The binding site on this target, a lipoprotein, poses a problem of mixed chemistry. It is built largely from loops and strands in which glycines, polar groups and charges of both signs lie among scattered hydrophobic side chains. A binder, here a nanobody, has to cover the nonpolar surface while compensating the polar groups that it takes away from water.

Target sequence: MGKSNHYIYSIIFLILLVLTGCGKKYTITPDLLPTAHVNQEYRQLIQISGGQVVDKNAELTTDIPEDLGITVKPENDLSRYNIIEIKGKPKYEGTYSISIYADFFGGGNNEIKKTYTLKVEK

Starting nanobody: QLQLVESGGGLVQAGGSMRLSCAASGFISNSIMGWHRQAPGKQRELVAKIFFEDTYYDDSVKGRFTISRDNTKNTVYLQMNSLKVEDTAVYYCAAVRVYNNDVYDYWGQGTQVTVSS

Here is the predicted structure of the unmutated complex.
Amino acid sequence: MGKSNHYIYSIIFLILLVLTGCGKKYTITPDLLPTAHVNQEYRQLIQISGGQVVDKNAELTTDIPEDLGITVKPENDLSRYNIIEIKGKPKYEGTYSISIYADFFGGGNNEIKKTYTLKVEK
Amino acid sequence: QLQLVESGGGLVQAGGSMRLSCAASGFISNSIMGWHRQAPGKQRELVAKIFFEDTYYDDSVKGRFTISRDNTKNTVYLQMNSLKVEDTAVYYCAAVRVYNNDVYDYWGQGTQVTVSS
């Protein structure tokens, strides 16, 4: 009983150390976008944290049609590409991509490349 | 409600140095912090910003100005060296936070910096 409990605590401790030791300095959230619904207001923030994005190098691309009613852009002049807003009331169903590239002033070889899927359903 | 109070402005000769401080009423370690300035008759412009350890500077101040933060004092600094008459402006501290899927902007009241030739 005591030996098996000791192994369990040791394994949990090693898992926590691996998770904390493998933690990235720069992060992007959320992992997945919530599903949107036709004619319902949608708003989601994409947040890049851990440091300052080099805004002039940032890339934000999407295949969302202009007439869908959803915009994707930086939310604020101070935050720029550290906070991106997806907002609007989509007019029809579809599946779309939003791709983000960011590098960082402090960052060595660290960069973020992320492609989101935005699903719009009835 | 986060409050920001600037201090340290005043009159300085061209070529001189000045340090601005921005005291926050609360926790700033996860906030994007910045300094803006507005000269008479001009639009407000970003001067410098800091998020965690990463900094950005406008080209007009790069190499002369340094932004820093002390999270234990909830204070952001702007060290301004080699000041020029063109640096004359009201300087504002700003912060951006995200809370509950909303973005909140906070601004100080500003501090005047006047650079005399």

All structures and outcomes below are computed predictions rather than measurements, and real binding may differ. Residues are numbered sequentially along each chain, not by an antibody scheme. Each candidate is one mutation away from the incumbent, the best design so far.

## Candidate 1: position 49

Mutating lysine 49 to glutamate in the binder's CDR2 is strongly disfavored by the calculation. The lysine forms a salt bridge with target Asp55, hydrogen bonds to the Leu78 backbone and lies against Gln52 and Leu78. The mutant cannot be placed reliably, so its contacts are unknown, but a carboxylate facing Asp55 would plausibly turn attraction into repulsion.

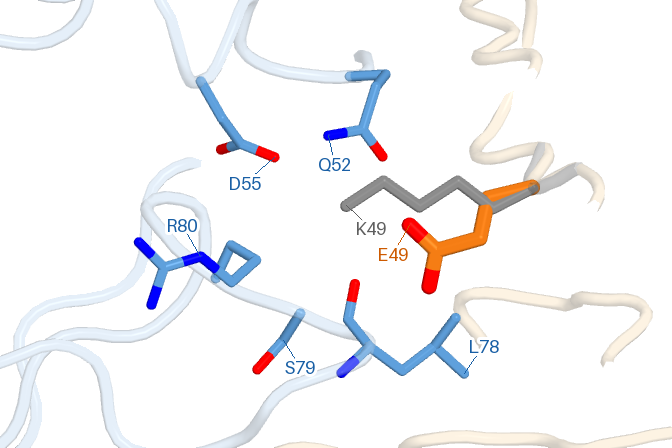
Lysine 49 (gray) to glutamate (orange), laid onto the earlier design's pose, with target Gln52, Asp55 and Leu78 in blue. Here and below, any dashes link polar atoms that lie close in one sampled model; the discussion ignores those that don't recur across predictions.

## Candidate 2: position 54

Changing aspartate 54 to threonine in CDR2 ranks worse. The aspartate hydrogen bonds to target Tyr26 and the Gln52 backbone while touching Gly51, Gln52 and Phe105. Threonine still touches Gln52 and Phe105 but makes neither bond, suggesting that its short, neutral side chain cannot stand in for the carboxylate.

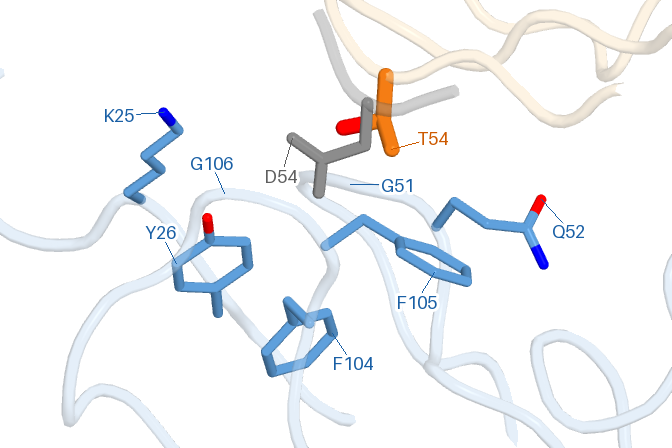
Aspartate 54 to threonine, with target Tyr26, Gly51, Gln52 and Phe105.

## Candidate 3: position 55

The CDR2 mutation of threonine 55 to alanine is predicted to be beneficial, and this candidate becomes the incumbent. Either residue only grazes target Phe105. Elsewhere, binder Ile32 gains contact with target Asn82, so the benefit may come indirectly, from a small change in how the nanobody sits.

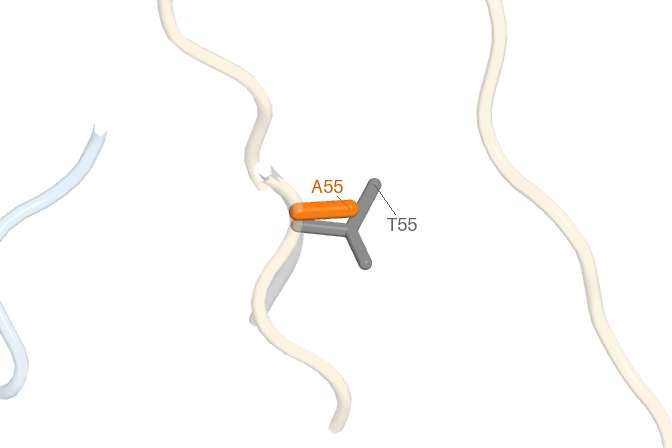
Threonine 55 to alanine, with no target residue near enough to draw.

## Candidate 4: position 51

Mutating phenylalanine 51 to isoleucine in CDR2 ranks far worse. In the incumbent, the ring rests against target Ser49, Gly51, Gln52 and Asn82, bridging two stretches of chain. No dependable binding geometry emerges for isoleucine, whose branched shape may be a poor substitute for a flat ring.

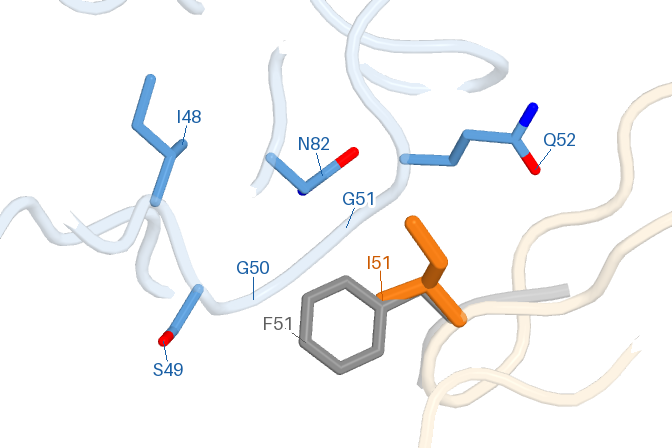
Phenylalanine 51 to isoleucine, with target Ser49, Gly51, Gln52 and Asn82.

## Candidate 5: position 51

The calculation strongly disfavors phenylalanine 51 to asparagine. The amide hydrogen bonds to the backbone of target Gly51 and stays against Gly51 and Gln52, but no longer reaches Ser49 or Asn82. Binder Asp54 also loses its bonds to target Tyr26 and the Gly106 backbone, and binder Ile32 parts from Asn82. The new bond apparently cannot repay these losses.

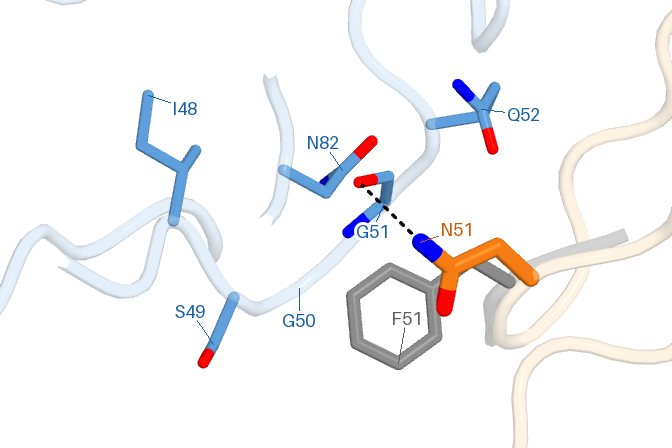
Phenylalanine 51 to asparagine, beside target Ser49, Gly51, Gln52 and Asn82.

## Candidate 6: position 51

With phenylalanine 51 changed to leucine, the nanobody is predicted to bind much worse. Leucine covers only target Gly51 and Gln52. Binder Asp54 gains a bond from its backbone to target Gln52 but loses its Tyr26 bond and Gly51 contact, while binder Ile32 leaves target Asn82. Hydrophobicity alone seems insufficient here.

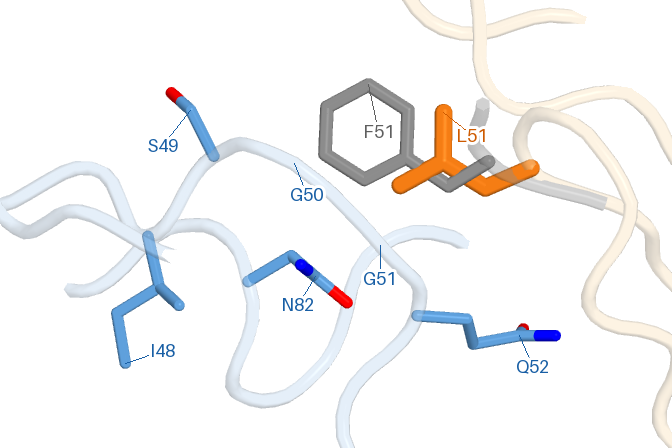
Phenylalanine 51 to leucine, with target Ser49, Gly51, Gln52 and Asn82.

## Candidate 7: position 52

Mutating phenylalanine 52 to leucine in CDR2 is predicted to be strongly deleterious. The ring lies over target Gly50 and Gly51, whereas leucine reaches only Gly50, and binder Asp54 loses its bond to the target's Gly106 backbone. Glycines leave the peptide plane exposed, which probably suits a flat aromatic face.

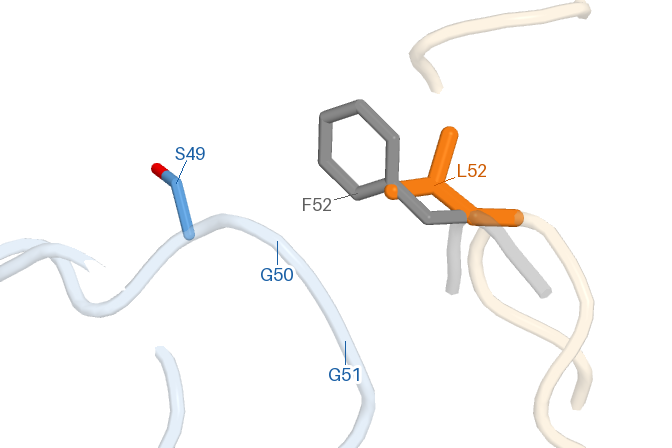
Phenylalanine 52 to leucine, with target Ser49, Gly50 and Gly51.

## Candidate 8: position 32

Shortening isoleucine 32 to valine in CDR1 is predicted to be neutral, and the incumbent stands. Valine keeps the contacts with target Leu78 and Ser79 but gives up Asn82. That particular contact therefore seems to matter little by itself.

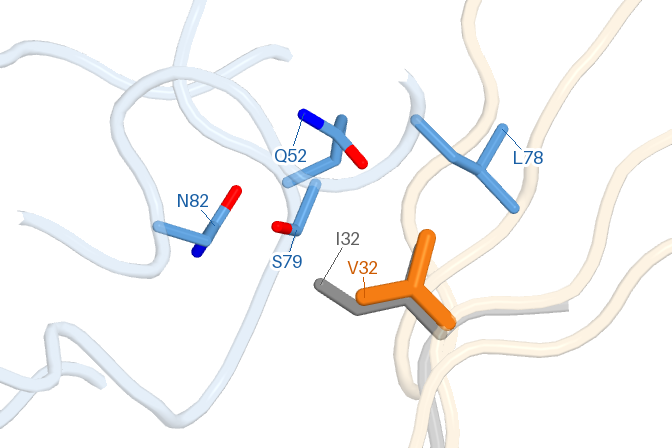
Isoleucine 32 to valine, with target Leu78, Ser79 and Asn82.

## Candidate 9: position 30

Changing asparagine 30 to aspartate in CDR1 ranks better, and it joins Ala55 in the incumbent. Neither residue touches the target consistently, so the contacts do not explain the gain. The added charge might act at a distance or influence the shape of the loop.

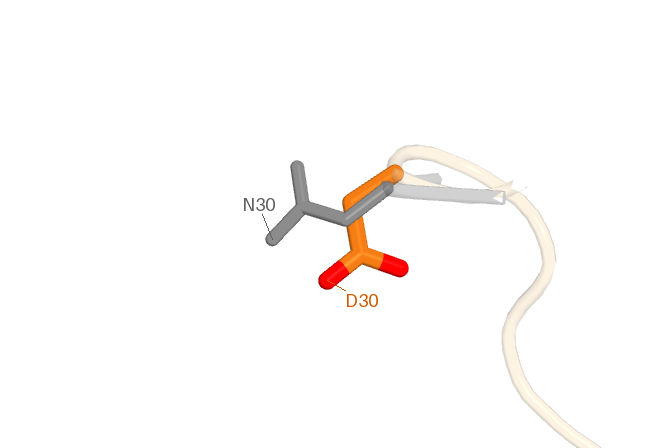
Asparagine 30 to aspartate, with no target residue near enough to draw.

## Candidate 10: position 51

Against the new incumbent, phenylalanine 51 to methionine ranks far worse. Methionine reaches target Gly51, Gln52 and Asn82 but misses Ser49. As with leucine, binder Asp54 trades its Tyr26 bond and Gly51 contact for a backbone bond to target Gln52, and binder Ile32 loses Asn82. A flexible chain of similar reach apparently cannot reproduce the ring's broad surface.

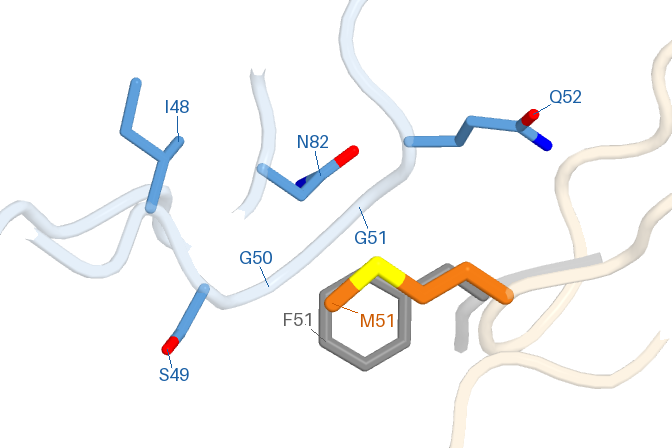
Phenylalanine 51 to methionine, with target Ser49, Gly51, Gln52 and Asn82.

## Candidate 11: position 54

Mutating aspartate 54 to asparagine is strongly disfavored. Asparagine preserves the packing and the bond to the target's Gln52 backbone, but bonds to the backbone of Phe105 instead of Gly106 and loses the Tyr26 bond. Binder Asp105 gains a bond to target Asn76, while binder Ile32 loses target Asn82. Because the amide nearly matches the acid in shape, the result points to the carboxylate's charge and hydrogen bond acceptors.

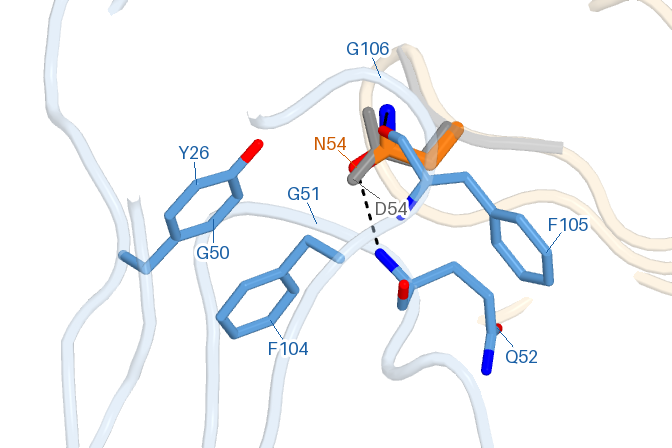
Aspartate 54 to asparagine, with target Tyr26, Gln52, Phe105 and Gly106.

## Candidate 12: position 51

The mutation of phenylalanine 51 to leucine, now in a binder carrying Asp30, again ranks far worse. Leucine still misses target Ser49 and Asn82, binder Ile32 loses Asn82, and binder Asp54 loses its Tyr26 and Gly106 bonds. New contacts from the binder's His36, Asp54 backbone and Asp105, to target Leu78, Gln52 and Asn76 respectively, do not compensate.

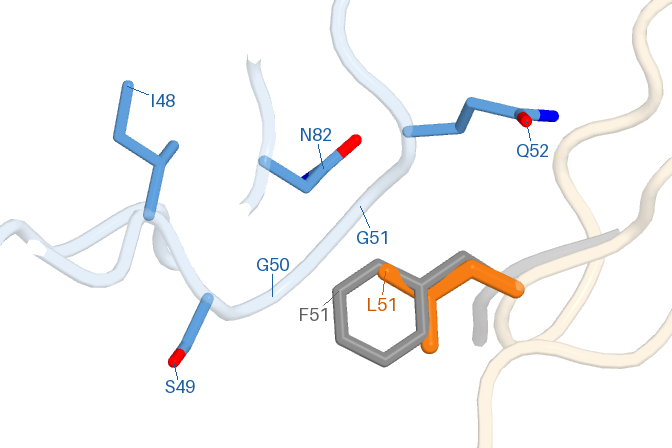
Phenylalanine 51 to leucine, near target Ser49, Gly51, Gln52 and Asn82.

## Candidate 13: position 51

On the same incumbent, phenylalanine 51 to asparagine is predicted to bind worse. The amide again bonds to the target's Gly51 backbone and forfeits Ser49 and Asn82. Binder Phe52 picks up contact with target Gly51, and binder Asp54 loses its Gly106 bond but this time keeps Tyr26, which may explain the milder penalty.

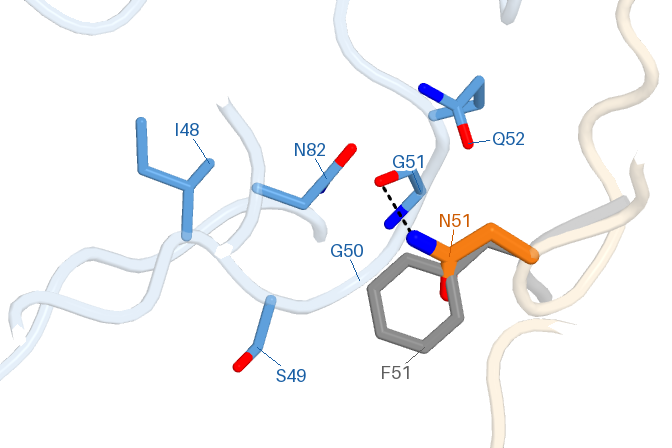
Phenylalanine 51 to asparagine, near target Ser49, Gly51, Gln52 and Asn82.

## Candidate 14: position 56

Changing tyrosine 56 to isoleucine in CDR2 is predicted to be highly deleterious. Tyrosine leans on target Phe105, and isoleucine touches both Phe105 and Gln52. Binder Phe52 and Asp105 gain contacts with target Gly51 and Asn76, while binder Ile32 and Asp54 lose theirs with Asn82 and Gly106. These exchanges do not clearly explain the penalty, though the loss of packing between aromatic rings might.

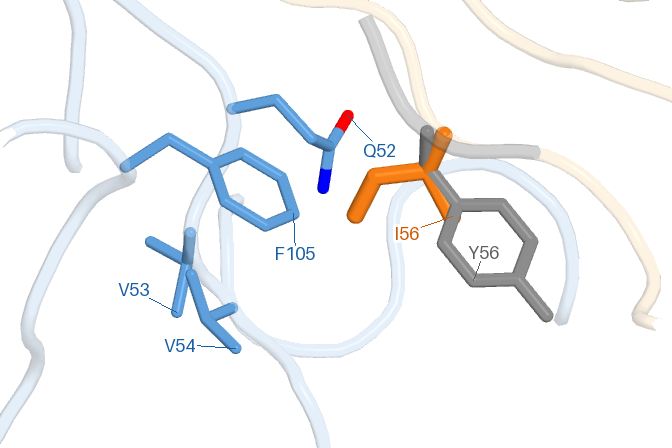
Tyrosine 56 to isoleucine, with target Gln52, Val53, Val54 and Phe105.

## Candidate 15: position 105

The calculation favors aspartate 105 to glutamate in CDR3, and the mutation is carried forward. The aspartate bonds to target Asn76 in the starting design but only brushes it in the incumbent. Glutamate makes the hydrogen bond, plausibly because an extra methylene brings the same charge within easier reach. Binder Phe52 also regains target Gly51.

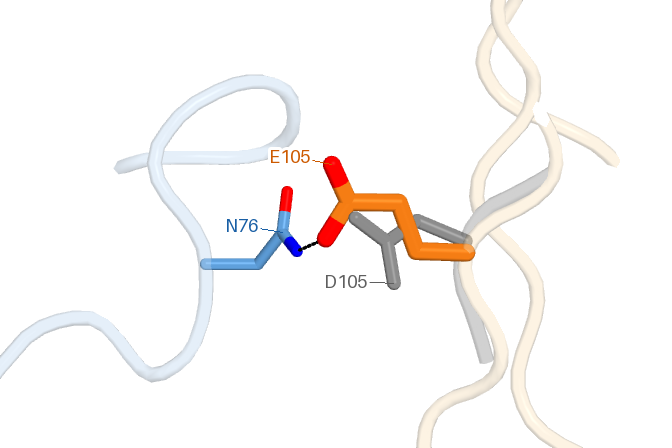
Aspartate 105 to glutamate, with target Asn76.

## Candidate 16: position 96

Enlarging valine 96 to phenylalanine in CDR3 ranks far worse. Valine fits against target Asn76 and Leu78, while the mutant yields no trustworthy model of the complex. The ring may simply be too large for the space beside this target loop.

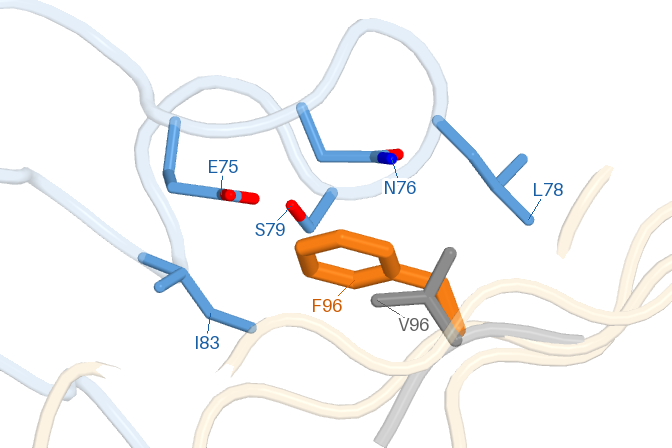
Valine 96 to phenylalanine, laid onto the earlier design's pose, with target Asn76 and Leu78.

## Candidate 17: position 54

Much worse binding is predicted for aspartate 54 to histidine. In this incumbent the aspartate also forms a salt bridge with target Lys25. Histidine loses that bridge, touches Tyr26 without hydrogen bonding to it, and bonds to the target backbone at Gln52 and Phe105 instead of Gln52 and Gly106. Binder Ile32 also loses target Asn82. As with threonine and asparagine, the missing carboxylate is the likely cause.

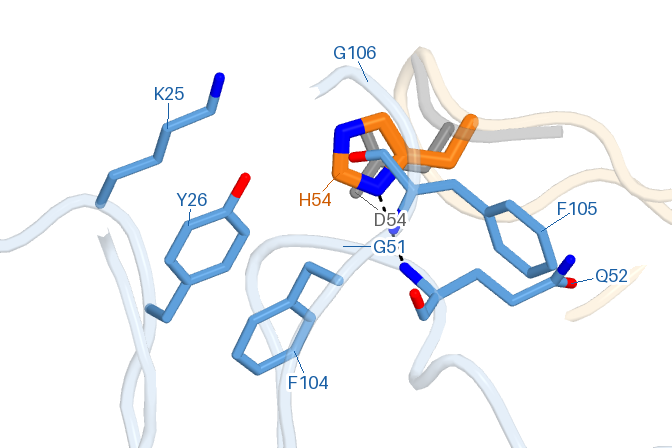
Aspartate 54 to histidine, with target Lys25, Tyr26, Gln52, Phe105 and Gly106.

## Candidate 18: position 52

Mutating phenylalanine 52 to tyrosine ranks about the same, so phenylalanine stays. Tyrosine preserves the contacts with target Gly50 and Gly51 and adds a hydrogen bond to Ser49. The ring seems to be what counts, with the new bond perhaps only replacing one to water.

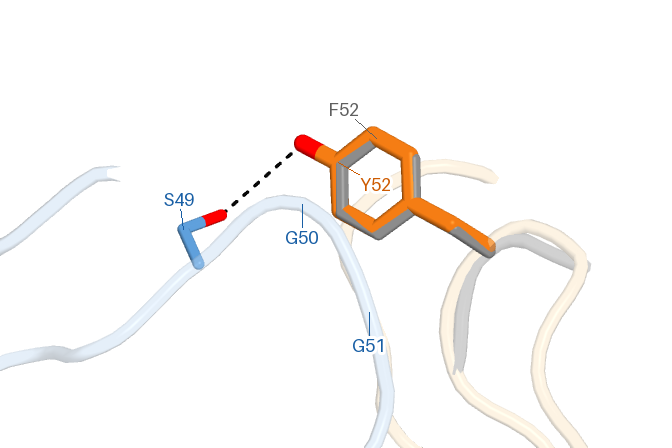
Phenylalanine 52 to tyrosine, with target Ser49, Gly50 and Gly51.

## The final design and the site's preferences

The best design is candidate 15, which combines asparagine 30 to aspartate, threonine 55 to alanine and aspartate 105 to glutamate. It ranks far better than the start, and its interface is predicted with confidence.

Final nanobody: QLQLVESGGGLVQAGGSMRLSCAASGFISDSIMGWHRQAPGKQRELVAKIFFEDAYYDDSVKGRFTISRDNTKNTVYLQMNSLKVEDTAVYYCAAVRVYNNDVYEYWGQGTQVTVSS

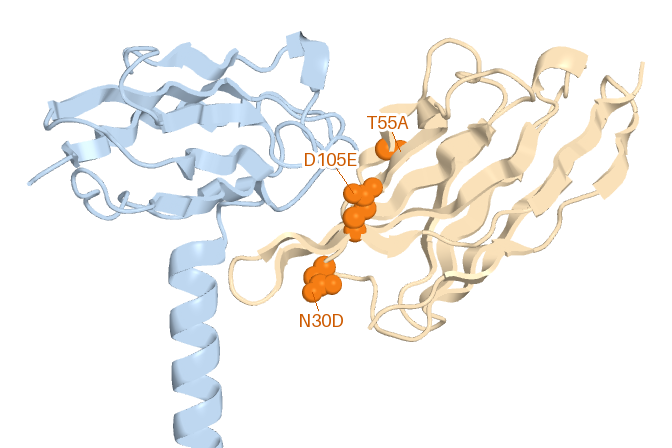
The final complex, with the target pale blue, the binder pale orange and the side chains that differ from the start as orange spheres.

The predictions favor a binder whose CDR2 combines aromatic rings with matched charges. Phe51 spans target Ser49, Gly51, Gln52 and Asn82, phenylalanine or tyrosine at 52 covers the target's glycine pair, and Tyr56 meets target Phe105. Binder Lys49 pairs with target Asp55, and binder Asp54 engages target Lys25, Tyr26 and nearby backbone.

Around this core, the predictions favor glutamate at binder position 105 to reach target Asn76, along with aspartate at 30 and alanine at 55 for less evident reasons. Isoleucine and valine serve about equally at 32. Binder Val98 and Val103 cover target Leu45 and Ile83, and binder Asp102 pairs with target Arg43, although no candidate tests these positions. The changes predicted to be most costly, and so best avoided, are reversing the charge at binder position 49, removing the carboxylate at 54, replacing the rings at 51, 52 or 56 with nonaromatic side chains, and putting a bulky ring in place of the compact valine at 96.